Biochemist: The surface this antibody Fv covers is a patch of strands and an adjoining loop on a secretion system C-terminal sorting domain-containing protein from Bacteroidota.

The target sequence is MDCPPAPKPFTDKCIQMHIESLQPMLVEDSSHLTVLDCTTGRLVLKVLDIQGRVAKTVVTSMEEGNQRIALNMSDLRSGVYVLNAFFRDSFIKSFRFTKQ

The starting design is VH: EVQLQESGPSLVKPSQTLSLTCSVTGDSITRMILSWIRKFPGNKLEYMGYISDDGSTKYHPSLKSRISITRDTSKNQYYLQLNSVTTEDTATYYCASFFGAVWGAGTTVTVSS VL: DIVLTQSPATLSVTPGDSVSLSCRASQSVDFLLHWYQQKSHESPRLLIKYADELESGIPSRFSGSGSGTDFTLSINSVETEDFGMYFCQQNNFRGSTFGGGTKLEIK

Modelled complex:
Amino acid sequence: MDCPPAPKPFTDKCIQMHIESLQPMLVEDSSHLTVLDCTTGRLVLKVLDIQGRVAKTVVTSMEEGNQRIALNMSDLRSGVYVLNAFFRDSFIKSFRFTKQ
Amino acid sequence: EVQLQESGPSLVKPSQTLSLTCSVTGDSITRMILSWIRKFPGNKLEYMGYISDDGSTKYHPSLKSRISITRDTSKNQYYLQLNSVTTEDTATYYCASFFGAVWGAGTTVTVSS
Amino acid sequence: DIVLTQSPATLSVTPGDSVSLSCRASQSVDFLLHWYQQKSHESPRLLIKYADELESGIPSRFSGSGSGTDFTLSINSVETEDFGMYFCQQNNFRGSTFGGGTKLEIK
């Protein structure tokens, strides 16, 4: 399983892990987060509702390489959410999804 | 239903510390991410910072040396402290939920001798 | 620091006109762009969240579109209650900024 090559050598920043996707985005019970070119470290996912309430927090330890993380969403009420990903305490990316 | 309400002084002297309280009802602040925002004369809005559900904070870089956002989970309140104020800190101050669905009514603070 | 540029600065219209307000980001903000209305002496009122999702209780004549760097707030058939200031905001855990605003006023 190949990671995509880095787009260029360092400019002013180190290359960080890449979060490719959250699928499906129309969620019944679960979804998956696809992570590429990761190093070891702590991943924290905070799922926020539209009011800014934290509906769910997921903490996991990442290994080197590509990983696909299963996420259980069965405990969420129906609605629109934003999943926010933090790696080694740094914000990486957000994903919008709808819980059916 | 979440509600936010600011309280604090309307007048602060230059070089003093501005201290404001946001009282939160309808949910626990330990499950919310909450912001302080201010509006200057002239309709310019500035995001000052947030306090997260776990108590961690992040501040606007221009304020980082002077700002503190704290909370008291037993009172369900969070606070703004802005040190060493000048007349340029005169503004209407708002507490708000992270994505802006809920705002307090705002409190106008004038910094003047 | 992400700069949000709103245009036009002022928009003068007659009730019943349809209008579009622009917000352009200096770098991609993905979908994390929100629109607010603020009338004199009131708190900001969230209209559109996540670029294109209408907030509960907001009239359907308001809509949002765009992603990345170019965003639009549309008001279909402006009503007299719609006059006031409109702000866009980008917001994530790295930081947040507001646009300079567009004043929607009666002609």
């Amino acid at each position: 399983m190949d990671c995509p090559p880095a787009p260029k050598p360092f400019t002013d920043k180190c290359i960080q892990m890449h979060i490719e996707s959250l699928q499906p985005m129309l969620v019944e019970d679960s979804s998956h987060l696809t992570v590429l070119d990761c190093t070891t470290g702590r991943l924290v996912l905070k799922v926020l509702d539209i009011q800014g309430r934290v509906a769910k927090t997921v903490v996991t330890s990442m290994e080197e390489g590509n990983q696909r993380i299963a996420l259980n969403m069965s405990d969420l009420r129906s609605g629109v959410y934003v999943l926010n990903a933090f790696f080694r305490d740094s914000f990486i990316k957000s994903f919008r999804f709808t819980k059916q | 239903e979440v509600q936010l309400q600011e309280s604090g002084p309307s007048l602060v002297k230059p070089s003093q510390t501005l201290s404001l309280t946001c009282s939160v009802t309808g949910d626990s602040i330990t499950r919310m991410i909450l912001s302080w925002i201010r509006k200057f004369p002239g309709n310019k809005l500035e995001y000052m910072g947030y306090i997260s559900d776990d108590g961690s904070t992040k501040y606007h870089p221009s304020l980082k040396s002077r700002i503190s956002i704290t909370r008291d989970t037993s009172k369900n309140q969070y606070y703004l402290q802005l040190n060493s104020v000048t007349t340029e800190d005169t503004a209407t101050y708002y507490c708000a939920s992270f994505f802006g669905a809920v705002w307090g009514a705002g409190t106008t603070v004038t910094v003047s001798s | 620091d992400i700069v949000l540029t709103q245009s036009p600065a002022t928009l003068s219209v007659t009730p019943g006109d349809s209008v579009s307000l622009s917000c352009r980001a200096s770098q991609s903000v993905d979908f994390l762009l929100h629109w607010y209305q603020q009338k004199s002496h009131e708190s900001p009122r969230l209209l559109i969240k996540y670029a294109d999702e209408l907030e509960s209780g907001i009239p359907s004549r308001f809509s949002g579109s765009g992603s990345g760097t170019d965003f639009t707030l549309s008001i279909n058939s402006v009503e007299t209650e719609d006059f006031g200031m409109y702000f866009c905001q980008q917001n994530n855990f790295r930081g947040s900024t507001f646009g300079g605003g567009t004043k929607l006023e009666i002609k």

What holds them together?

Structural biologist: The structures are computed, so every effect on binding is a prediction too, not a measurement. Numbering is sequential along each chain; H: and L: mark the binder's heavy and light chains, and target residues have no prefix. The heavy chain covers K46, L48 and the loop through V54. The light chain lays aromatic rings against V82, F86 and F91, and acidic side chains beside R96. Each trial modifies the template, our best design so far.

Biochemist: Trial 1 is H:R31W/L:D30W/L:N92W. What do the tryptophans replace?

Structural biologist: H:R31 pairs backbone to backbone with V54, L:D30 grazes K93 and S94, and L:N92 rests against F91. The predicted effect is strongly negative. No reliable placement emerges; excess bulk is plausible, but no single swap can be blamed.

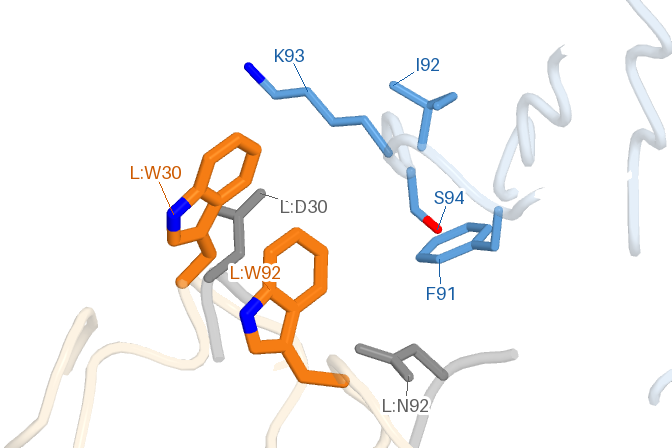
L:N92W and L:D30W overlaid on the earlier pose near F91, K93 and S94, with old side chains gray, new ones orange and target residues blue. Only one of the repeated predictions is pictured each time, with dashes for its possible hydrogen bonds; a bond that most other predictions lack is treated as absent in the text.

Biochemist: What about trial 2, H:M32L/H:K58Y/L:R94N?

Structural biologist: H:M32 skims the loop around G52, H:K58 has no lasting contact, and L:R94 touches F91 and hydrogen-bonds to its backbone. This ranks higher and becomes the template. H:L32 settles against R53, L:N94 keeps both interactions, and H:Y58 remains unengaged. Nearby, L:L32 reaches S94, while L:Y50 stops packing against R96. A snugger loop fit may contribute, though the swaps aren't separated.

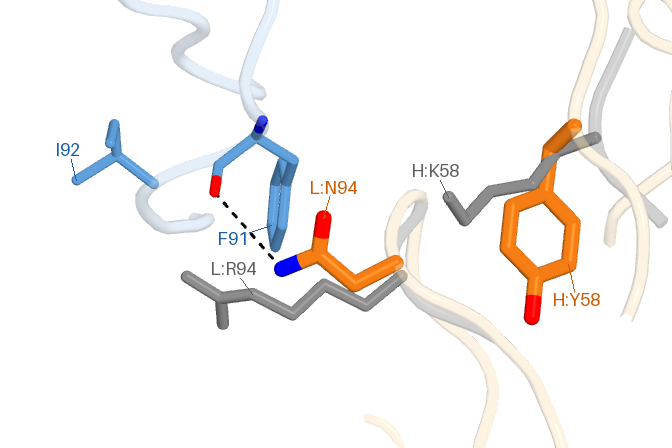
L:R94N and H:K58Y, shown with F91 and I92.

Biochemist: Trial 3 tries L:K49M/L:Y50K.

Structural biologist: Both original residues touch I50, and L:Y50, in CDR-L2, also meets V82 and makes a backbone hydrogen bond with R96. The variant comes out far behind in the prediction. Methionine retains I50; lysine keeps V82 and the bond but loses I50. The ring probably covers this nonpolar patch better, and a positive charge near R96 may be unwelcome.

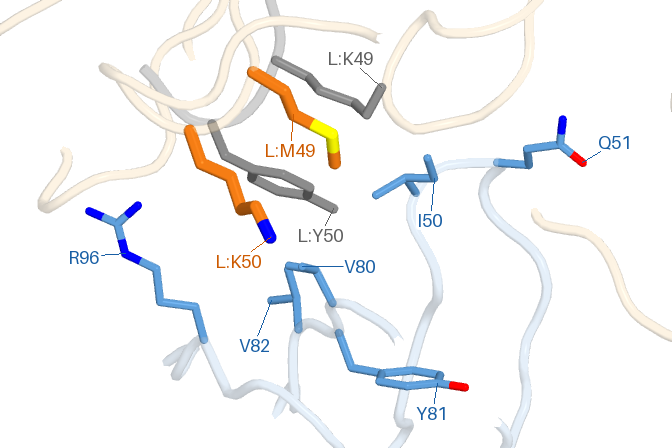
L:Y50K and L:K49M beside I50, V82 and R96.

Biochemist: And trial 4, H:R31N/L:N94R?

Structural biologist: These residues bond to the backbones of V54 and F91, respectively. The pair is expected to hurt. Both bonds survive, and L:Y50 regains its packing against R96, so the contacts don't explain the decline.

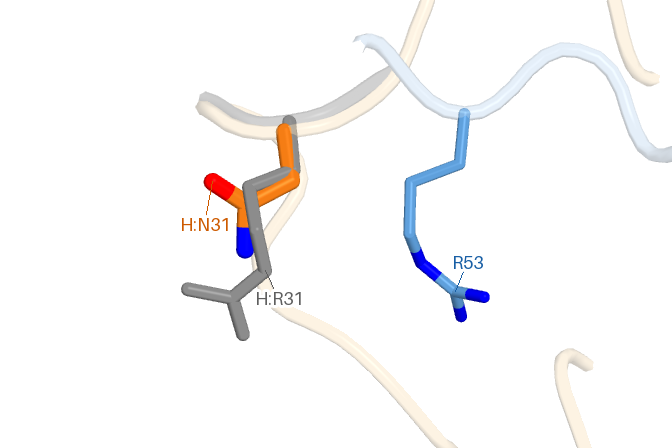
H:R31N next to R53.

Biochemist: Trial 5 is H:F99Q alone.

Structural biologist: That CDR-H3 phenylalanine lies against L48 and G52. The modelled interface improves, and the swap joins the template. Glutamine keeps G52 but gives up L48. Perhaps a flexible polar side chain better suits the loop's backbone, although the contacts show no clear gain.

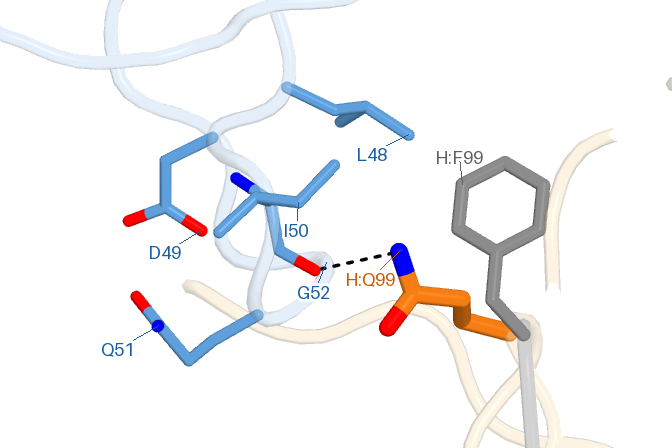
H:F99Q with the target segment from L48 to G52.

Biochemist: What does H:R31S do in trial 6?

Structural biologist: The arginine, in CDR-H1, holds V54 through its backbone. The prediction is essentially unchanged, so the template stays. Serine makes the same bond, suggesting that arginine's side chain is dispensable here.

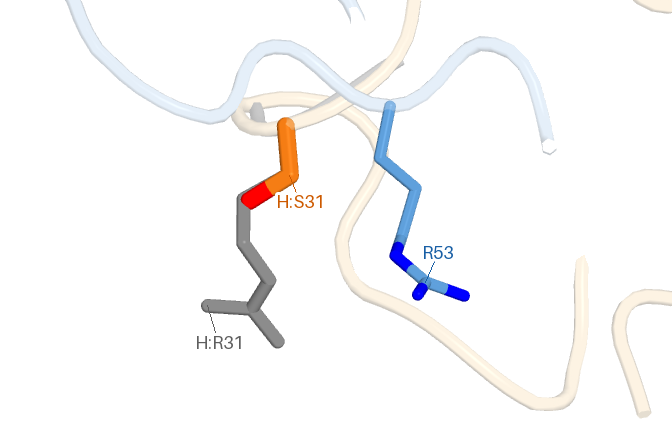
H:R31S beside R53.

Biochemist: Trial 7 brings L:L32F/L:N94T.

Structural biologist: L:L32 touches S94, while L:N94 holds F91. The design ranks far lower. Phenylalanine reaches S94 and F95, but threonine lets go of F91, the binder shifts, and L:F31 loses V82. Either crowding by the ring or the missing backbone bond could be responsible.

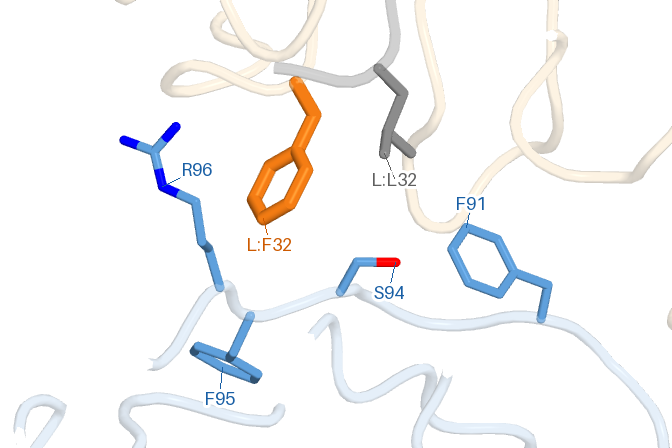
L:L32F among F91, S94, F95 and R96.

Biochemist: Trial 8 adds a hydroxyl with L:F31Y.

Structural biologist: This CDR-L1 ring nestles among V82, S94, F95 and R96. The modelled interface deteriorates sharply. Tyrosine manages only a glancing contact with R96. The site apparently lacks room or a bonding partner for the hydroxyl, displacing the whole ring.

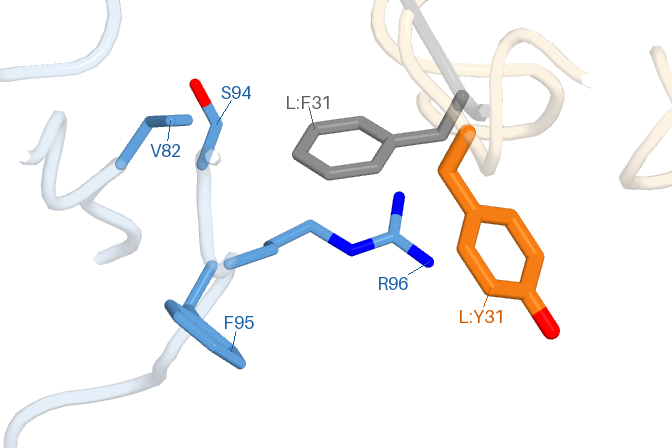
L:F31Y with V82, S94, F95 and R96.

Biochemist: How about trial 9, L:N91A/L:F93Y?

Structural biologist: In CDR-L3, L:N91 has no persistent target contact, while L:F93 lies across N84, F86 and F91. The pair comes out ahead in the prediction and is carried forward. Tyrosine keeps that packing and adds a hydrogen bond to N84; alanine stays unengaged. L:L32 gains F91, and L:K49 stops packing against I50. Here the hydroxyl has a partner, a likely benefit, though alanine may contribute.

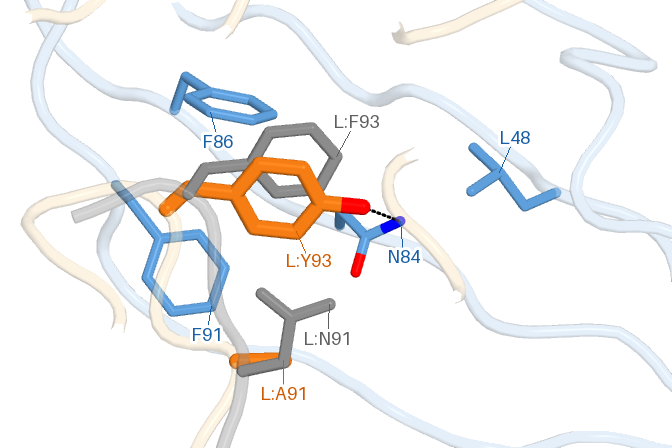
L:F93Y and L:N91A with L48, N84, F86 and F91.

Biochemist: Trial 10 combines H:S52L/H:Q99R/L:E53Q.

Structural biologist: H:S52 brushes K46, H:Q99 touches G52 and now bonds to the I50 backbone, and L:E53 forms a salt bridge with R96. Together the swaps are expected to hurt badly. Leucine meets K46 and F86, arginine bonds to N84 and S94, and the bridge disappears. The binder moves, stripping L:F31 of most of its packing, which the new contacts seemingly cannot repay.

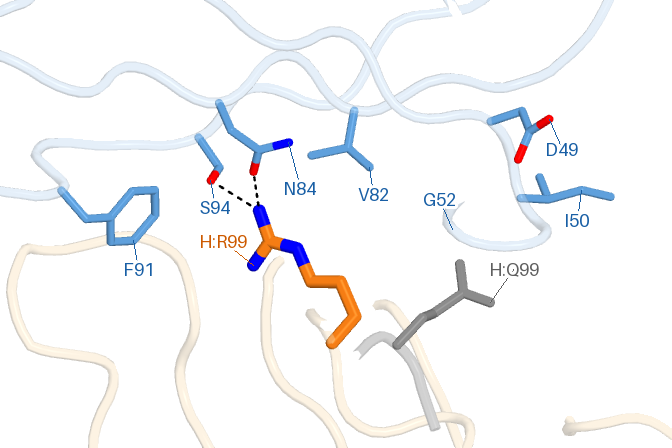
H:Q99R with I50, G52, N84 and S94.

Biochemist: What happens in trial 11, H:D53T/H:Q99Y/L:D52W?

Structural biologist: H:D53 bridges to K46 and touches V54, H:Q99 holds the loop, and L:D52 bridges to R96. The predicted effect is heavily negative. The binder has no dependable position afterward. Removing acidic partners from both basic sites is a plausible cause, as is the added bulk.

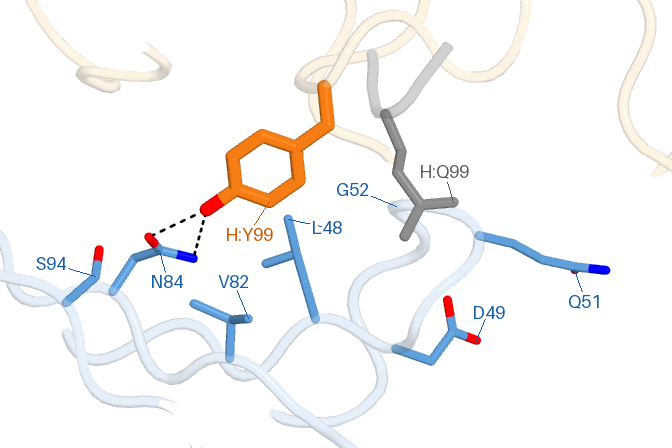
H:Q99Y with L48, G52, V82 and N84.

Biochemist: Trial 12 is H:R31D/L:Y50Q/L:Y93Q.

Structural biologist: H:R31 pairs with V54, L:Y50 meets V82 and R96, and L:Y93 covers N84, F86 and F91. This ranks much lower. The V54 bond persists, but both glutamines merely skim the target as the binder shifts. Losing two broad aromatic surfaces probably unseats the light chain.

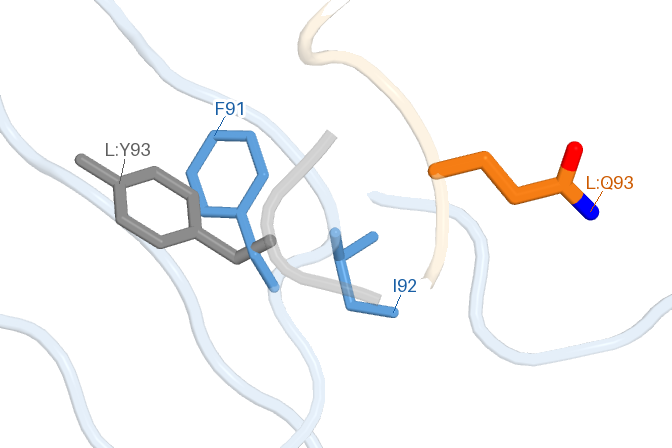
L:Y93Q near F91 and I92, with the old binder overlaid on the new pose.

Biochemist: And trial 13, H:D53E/L:F31I/L:N94D?

Structural biologist: H:D53 engages K46 and V54, L:F31 fills the site by V82 and F95, and L:N94 holds F91. The combination falls far behind in the prediction. Its placement is too uncertain to read contacts from. Isoleucine may fill the ring's site poorly, but either other swap could matter.

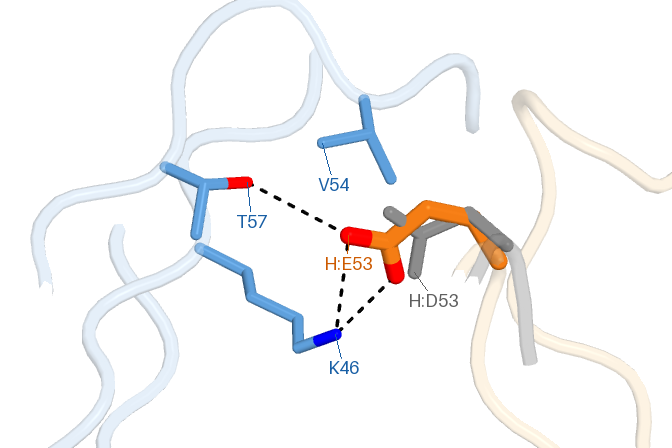
H:D53E with K46, V54 and T57.

Biochemist: Trial 14 tries L:F31D/L:Y50Q/L:Y93F.

Structural biologist: L:F31 and L:Y50 share V82 and R96, while L:Y93 spans N84, F86 and F91. The modelled interface deteriorates greatly. In the altered pose, aspartate has no stable contact and the other two touch only lightly. Putting a charge into the largely nonpolar L:F31 site is likely part of the cost.

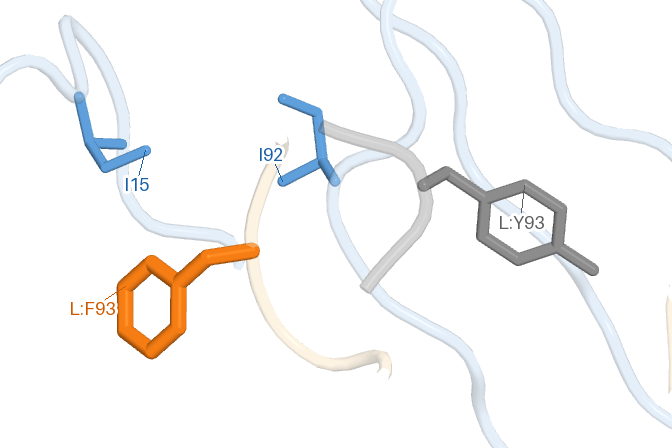
L:Y93F near I15 and I92, with the old binder superimposed on the new pose.

Biochemist: What about H:L32D in trial 15?

Structural biologist: The leucine leans against R53. This swap is expected to hurt considerably. Aspartate forms a salt bridge with R53, yet the binder shifts, losing the bonds from H:Q99 to I50 and from L:Y93 to N84. The charge pair may demand a geometry that the rest of the interface cannot accommodate.

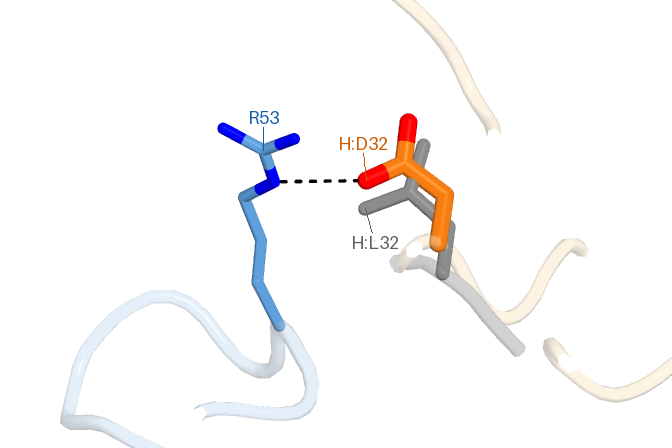
H:L32D beside R53.

Biochemist: Trial 16 is L:N92Y.

Structural biologist: The asparagine sits against F91. The variant ranks far lower. Tyrosine meets K93 instead, and the binder moves, pulling H:Q99 off the loop and L:F31 off V82. A large ring seems not to fit the original arrangement, consistent with the tryptophan here in trial 1.

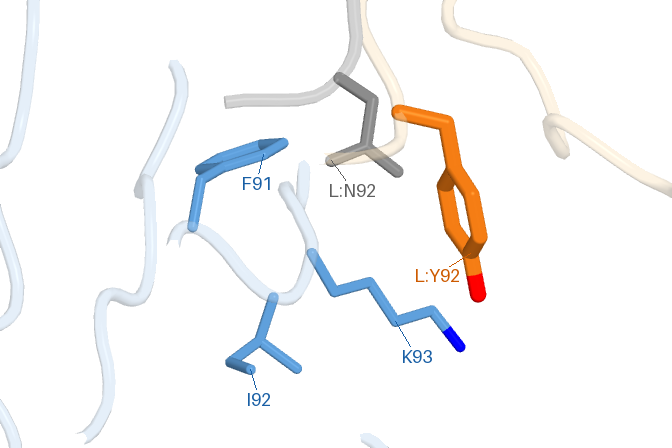
L:N92Y near F91, I92 and K93, with the old binder placed on the new pose.

Biochemist: Which design is best overall?

Structural biologist: The template from trial 9, carrying H:M32L/H:K58Y/H:F99Q/L:N91A/L:F93Y/L:R94N. It ranks far higher than the start, with a confidently predicted interface.

Its sequence is VH: EVQLQESGPSLVKPSQTLSLTCSVTGDSITRLILSWIRKFPGNKLEYMGYISDDGSTYYHPSLKSRISITRDTSKNQYYLQLNSVTTEDTATYYCASFQGAVWGAGTTVTVSS VL: DIVLTQSPATLSVTPGDSVSLSCRASQSVDFLLHWYQQKSHESPRLLIKYADELESGIPSRFSGSGSGTDFTLSINSVETEDFGMYFCQQANYNGSTFGGGTKLEIK

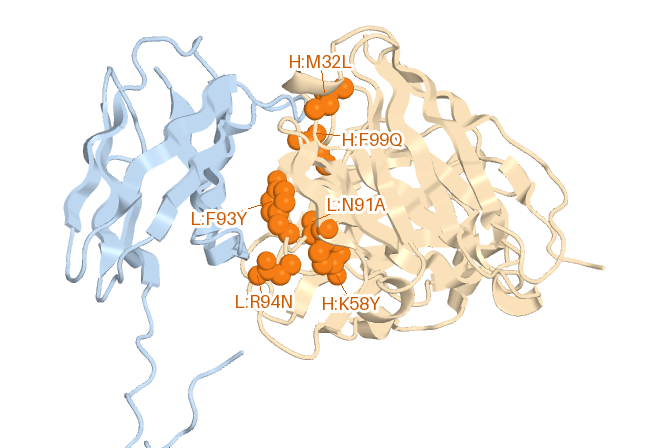
The final complex, with the target pale blue, the binder pale orange and side chains changed from the start as orange spheres.

Biochemist: So what does this target want from a binder?

Structural biologist: The predictions favor aromatic rings over the strands: phenylalanine at L:31 and tyrosine at L:50 around V82, and tyrosine at L:93, where its hydroxyl can reach N84. The preferred design has asparagines at L:92 and L:94 beside F91. Along the loop, it uses leucine at H:32, isoleucine at H:33 and glutamine at H:99, while H:31 contributes its backbone and tolerates serine. Acids meet the basic residues: H:D27 at R53, H:D53 and H:D54 at K46, and L:D52 and L:E53 at R96, though none is tested alone.

The clearest things to avoid are tyrosine at L:31, a large ring at L:92 and aspartate at H:32. In these predictions, new contacts that come with a shifted pose, even a salt bridge, do not make up for the fit that is lost.